Scientist: A loop methionine stands out among the aspartates and prolines of this site on an Actinomycetes acyl-CoA synthetase.

The target sequence is MFRKKELIINAAGKNMSPVNIEGKLKSASPLIGQACVFGDRRPYNVALIVLDPDAADTYAAAHGLADGSPATLVADPALQAVIAEAVERANGQLSRVEQVKHYRLLADEWLPDSDELTPTMKLKRRAVAEKYASVIDEVYSESSP

The starting minibinder, of 63 residues, is SNPNDTPEERALKRRMKRIIYRAYVRVLMALVREGPGKSEEERMDAYRPLYRAYMRAMRAVDQ

Colleague: Every structure here is computed, and every outcome comes from comparing predicted interfaces rather than from measurement. Changes are made to the best binder so far, the parent, and the residues it touches are the target's.

Scientist: Evaluate the effect of K17E with R18Q on affinity. In helix 1, Lys17 grazes target Leu111, while Arg18 salt-bridges Asp57 and Glu109, rests on Pro53 and hydrogen-bonds to the Gly68 backbone.

Colleague: Predicted affinity falls sharply, and no reliable pose emerges. Losing positive charge beside acidic residues probably hurts.

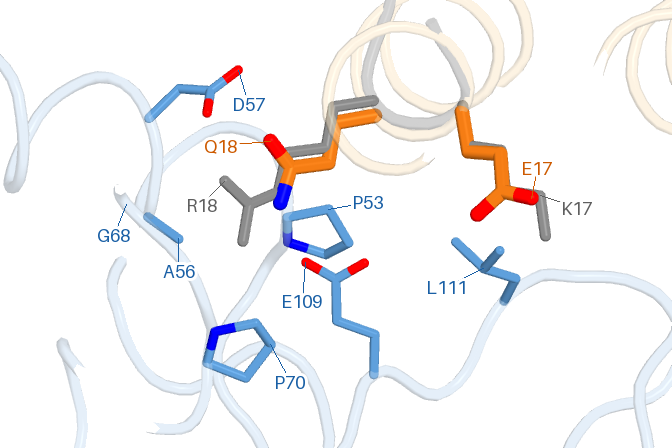
R18Q and K17E overlaid on the parent's pose near target Asp57, Glu109 and Leu111, with old side chains gray, new ones orange and target residues blue. Each close-up shows one of several predicted models, with close polar atoms joined by dashes; some don't hold up in repeat predictions, and the text doesn't count them.

Scientist: Helix 2's Tyr54 lies against target Pro112 and hydrogen-bonds to its backbone. With K17E and Y54A, does the binder hold on as well?

Colleague: No, it is predicted to hold far less well, with no dependable placement. Losing the ring, adding negative charge or both could be responsible.

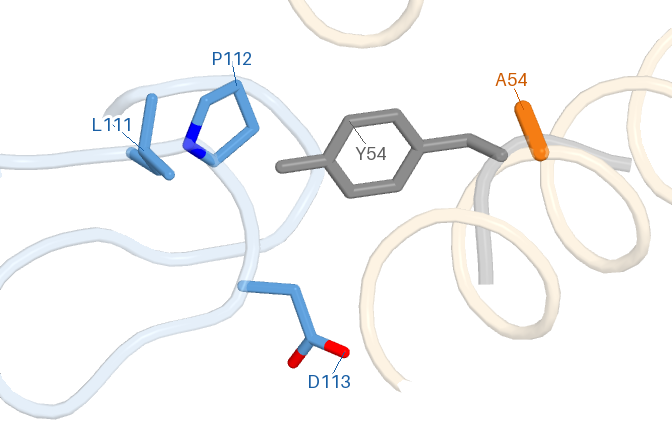
Y54A overlaid on the parent's pose, near target Pro112.

Scientist: Tyr21 hydrogen-bonds to target Asp52 amid Pro53, Asp54, Leu111, Pro112 and Met121. Tyr51 hydrogen-bonds to Asp113 and touches Pro119. Is Y21N with Y51H worse than the parent?

Colleague: Yes, predicted binding is far worse, and the pose is uncertain. Asparagine may be too small to fill Tyr21's place.

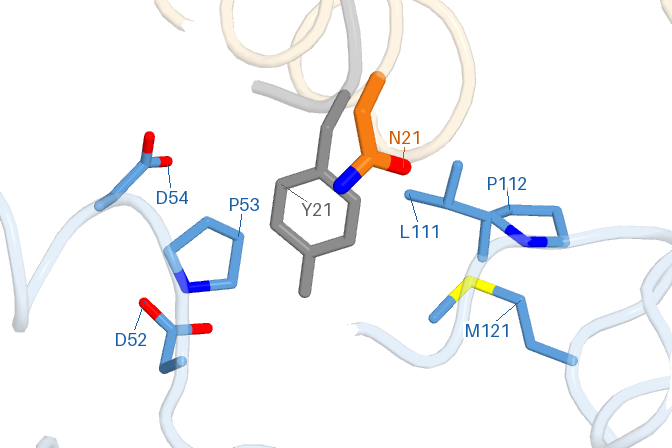
Y21N among target Asp52, Pro53, Pro112 and Met121.

Scientist: Do R14E and Y54L leave binding intact? Arg14 hydrogen-bonds to the target's Asp67 backbone and touches Ser69, while Tyr54 covers Pro112.

Colleague: No, predicted binding is badly impaired, without a credible pose. Glutamate may be repelled near target Asp67, though the missing ring could also matter.

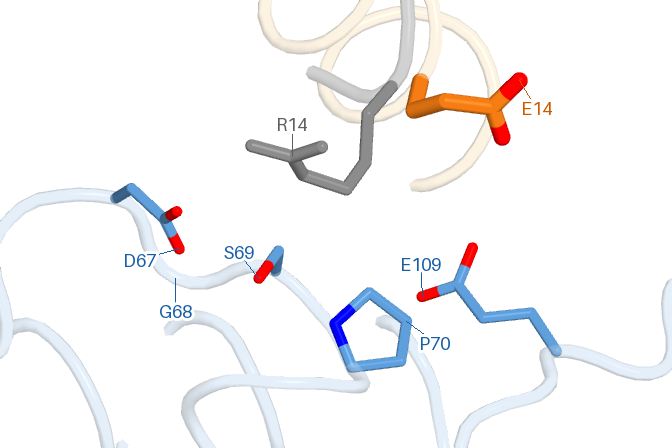
R14E overlaid on the parent's pose, near target Asp67 and Ser69.

Scientist: What consequence do R18K and Y47K have? Arg18 bridges two target acids, and helix 2's Tyr47 leans on Thr120.

Colleague: Predicted binding becomes much weaker, with no settled pose. Lysine keeps arginine's charge but perhaps cannot reach as many partners, and Tyr47's packing may be missed too.

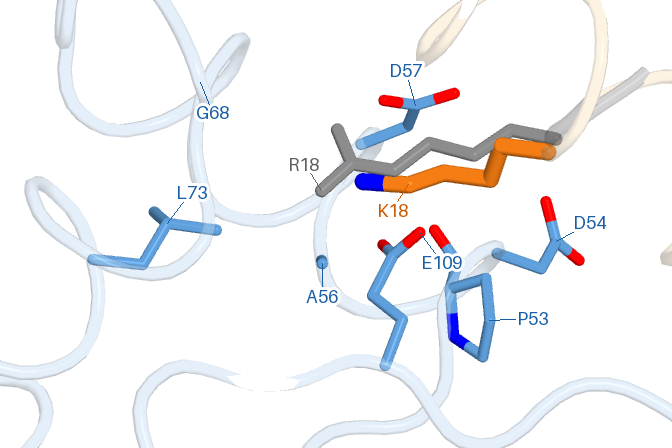
R18K overlaid on the parent's pose, near target Asp57 and Glu109.

Scientist: Evaluate V25K with Y51L. Helix 1's Val25 touches target Met121, and Tyr51 meets Asp113 and Pro119.

Colleague: Predicted affinity increases, and this becomes the parent. Lys25 keeps the Met121 contact and salt-bridges Asp52, while Leu51 keeps Pro119 but loses the hydrogen bond. Lysine plausibly suits this spot by offering both a greasy stem and a charged tip.

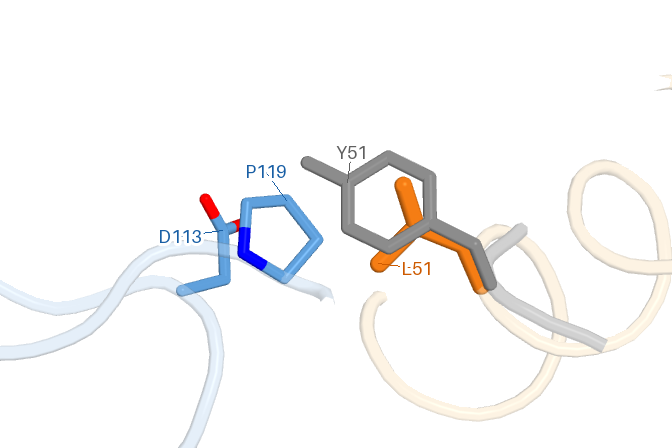
Y51L beside target Asp113 and Pro119.

Scientist: Leu51 and Tyr54 sit on target Pro119 and Pro112, respectively. Does the L51M, Y54W design hold on as well?

Colleague: No, far less well in the prediction. Neither new residue keeps a stable contact, and binder Tyr21 loses some packing. The larger side chains may unseat the helices.

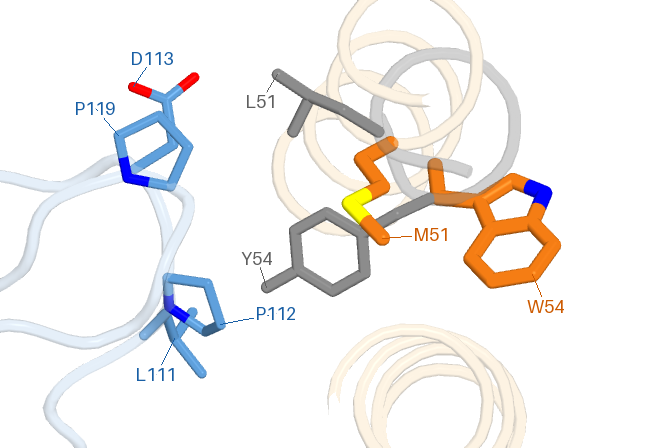
Y54W and L51M near target Pro112 and Pro119.

Scientist: Is L28M with Y54F worse than the parent? Helix 1's Leu28 touches target Thr120 and Met121, and Tyr54 hydrogen-bonds to Pro112.

Colleague: Yes, it is predicted to be much worse. Met28 keeps only Thr120, and Phe54 touches Pro112 without the hydrogen bond. Binder Tyr21 also loses packing, suggesting a looser fit overall.

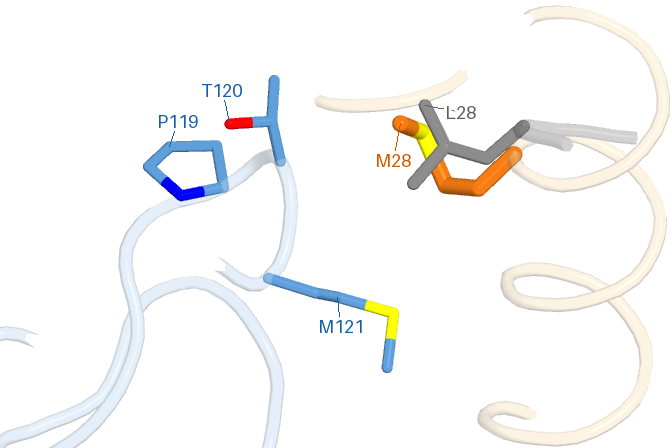
L28M near target Thr120 and Met121.

Scientist: Do R18M and R22A leave binding intact? Arg18 pairs with target Asp57 and Glu109, and Arg22, a turn along, with Asp54.

Colleague: No, modelled binding suffers greatly. Met18 lies against Glu109 and Leu111, and Ala22 hardly reaches Asp54. Binder Arg14 and Arg26 form substitute salt bridges, apparently not enough, and Tyr21 loses its bond to Asp52.

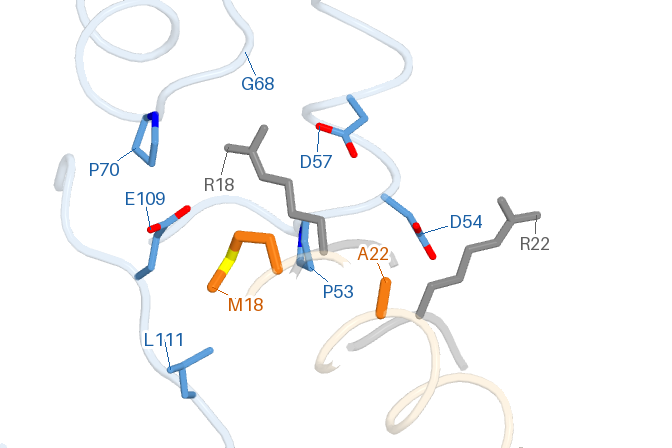
R18M and R22A near target Asp54, Asp57 and Glu109.

Scientist: What do R22P and L28P do to binding? Arg22 pairs with target Asp54, and Leu28 covers Thr120 and Met121.

Colleague: Predicted binding becomes far weaker, with no trustworthy pose. Proline lacks the backbone hydrogen a helix needs, so these changes probably distort helix 1.

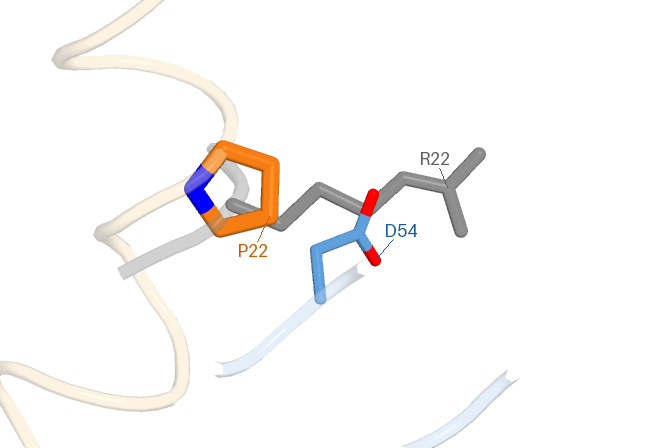
R22P beside target Asp54.

Scientist: Evaluate A11I with M55N. Ala11 in helix 1 has no lasting contact, and Met55 in helix 2 skims target Asp113.

Colleague: Predicted affinity increases, and both changes carry forward. Ile11 brushes Ala66 and Asp67, and Asn55 hydrogen-bonds to Asp113, although Tyr21 leaves Leu111. The new bond may help, but neither change is seen alone.

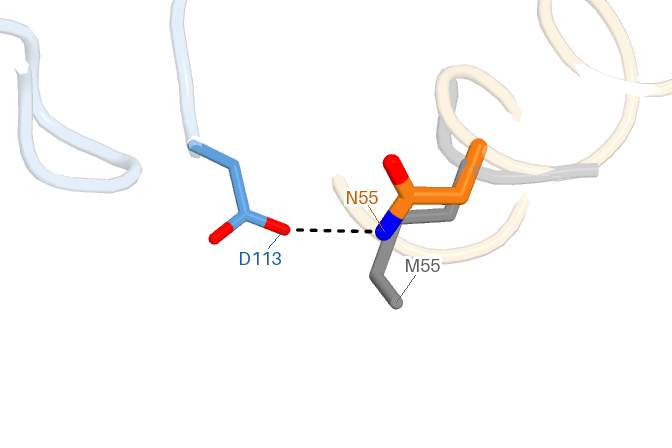
M55N beside target Asp113.

Scientist: Tyr21 and Asn55 hydrogen-bond to target Asp52 and Asp113, respectively. With Y21E and N55L, does the binder hold on as well?

Colleague: No, its expected hold is much weaker. Both new residues make only glancing contact, and binder Lys25 loses its salt bridge. Glutamate probably suits these acidic surroundings poorly, and leucine's side chain cannot hydrogen-bond.

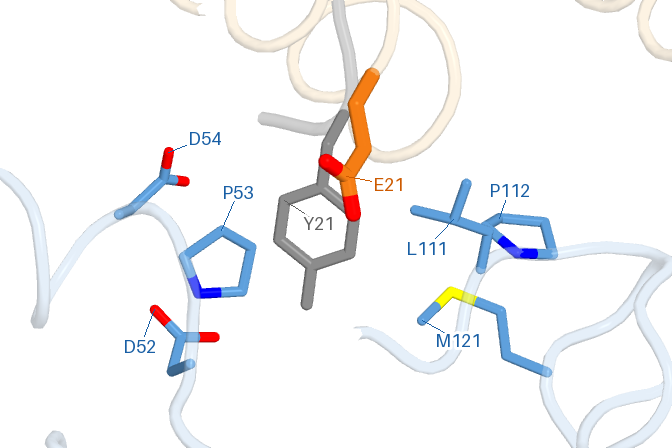
Y21E near target Asp52, Asp54 and Pro112.

Scientist: Is Y21F with P36K worse than the parent? Tyr21's hydroxyl reaches target Asp52, while Pro36, in the binder's loop, has no regular partner.

Colleague: No, it is predicted to be about equivalent, so the parent stays. Phe21 loses Asp52 but keeps Pro53, Asp54, Pro112 and Met121, and Lys36 stays unengaged. The ring seems to matter more than its hydroxyl.

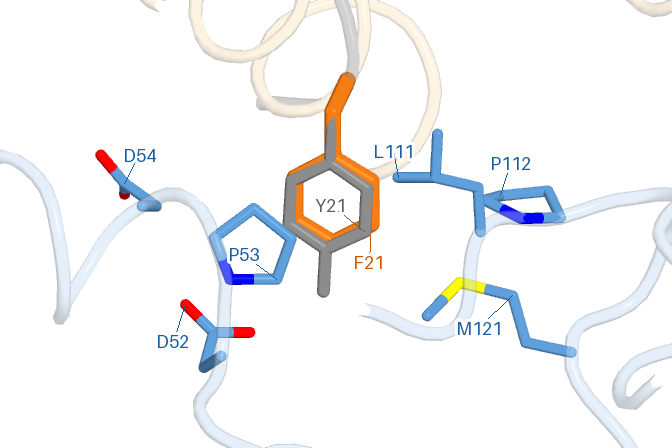
Y21F among target Asp52, Pro53, Pro112 and Met121.

Scientist: Do R18Y and Y54W leave binding intact? Arg18 still bridges target Asp57 and Glu109, and Tyr54 bonds to Pro112.

Colleague: No, computed binding is severely impaired. Tyr18 touches Pro53 and Asp57 without salt bridges, while Trp54 keeps the Pro112 contacts. Lost charge is a plausible cause, though binder Tyr21 and Asn55 also lose contacts.

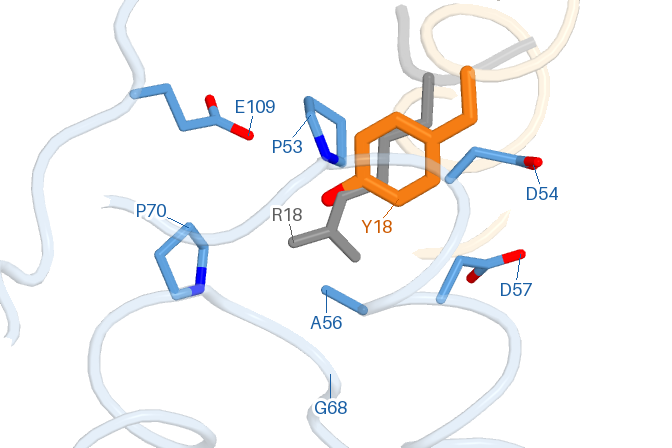
R18Y near target Pro53, Asp57 and Glu109.

Scientist: What consequence do G35N and Y47V have? Gly35, in the binder's loop, makes no consistent contact, and Tyr47 rests on target Thr120.

Colleague: Predicted binding becomes stronger, making this the parent. Val47 only grazes Pro119 and Thr120, but binder Glu40 now hydrogen-bonds to Thr120 and touches Lys122. The smaller residue may let helix 2 resettle, outweighing the hydrogen bonds lost by binder Tyr54 and Asn55.

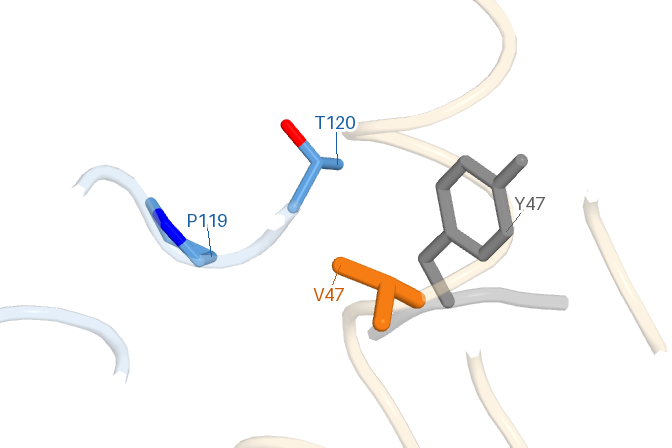
Y47V beside target Pro119 and Thr120.

Scientist: Evaluate Y21K with V47W. Tyr21 nestles among target Pro53, Pro112 and Met121, and Val47 lightly touches Pro119 and Thr120.

Colleague: Predicted affinity decreases. The pose shifts, with Lys21 salt-bridging Asp113 and Trp47 meeting Thr120, while binder Arg14 loses Asp67 and Ser69. The new charge pair apparently does not repay those losses and the missing ring.

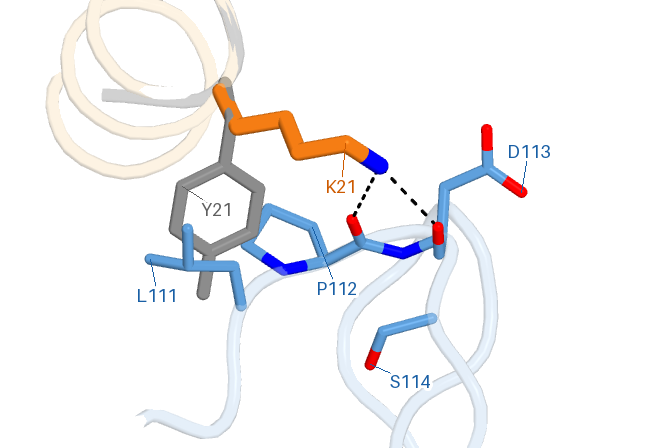
Y21K near target Pro112 and Asp113, with the parent overlaid on the new pose.

Scientist: Helix 1's Tyr24 touches target Pro112 and hydrogen-bonds to the Pro119 backbone, while Leu51 meets Asp113 and Pro119. Does the Y24W, L51N design hold on as well?

Colleague: No, it is predicted to hold far less well, and its placement is unresolved. Tryptophan may crowd the prolines, or asparagine may cover Pro119 poorly.

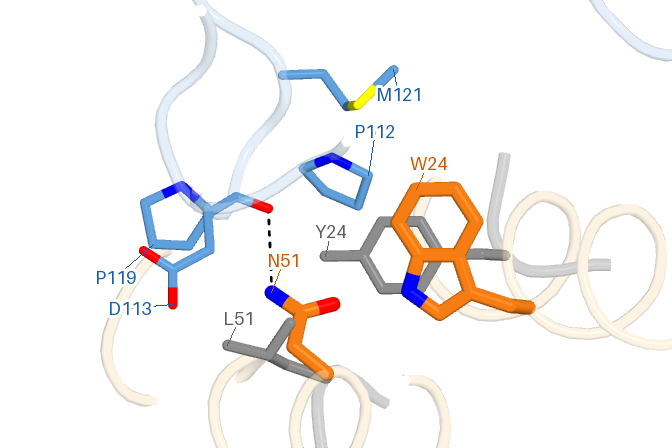
Y24W and L51N near target Pro112, Asp113 and Pro119.

Scientist: Which design comes out best?

Colleague: The one carrying A11I, V25K, G35N, Y47V, Y51L and M55N, which is predicted to bind far better than the start.

Its sequence is SNPNDTPEERILKRRMKRIIYRAYKRVLMALVRENPGKSEEERMDAVRPLLRAYNRAMRAVDQ

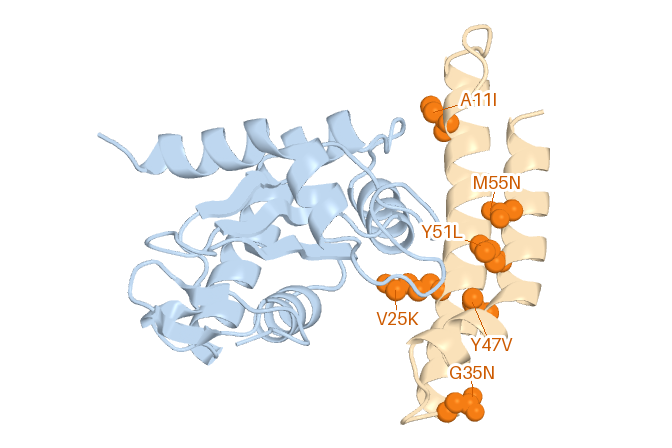
The final complex, with the target pale blue, the binder pale orange and side chains differing from the start as orange spheres.

Scientist: So what does this target want from a binder?

Colleague: The predictions favor a positively charged helix 1, with Arg14 facing target Asp67, Arg18 between Asp57 and Glu109, Arg22 at Asp54 and Lys25 at Asp52. They also favor tyrosine or phenylalanine at binder position 21, with Tyr24, Leu28, Met44, Leu51 and Tyr54 covering the target's Pro112 and its loop from Pro119 to Met121. At the edges, the best design uses a hydrophobic Ile11, a small Val47 and a hydrogen-bonding Glu40.

Because the changes come in pairs, lessons about single positions remain inferences. Still, the predictions argue against adding acidic residues to helix 1's contact face, putting prolines within that helix, removing the ring at binder position 21, or replacing the binder's Arg18 or Tyr54.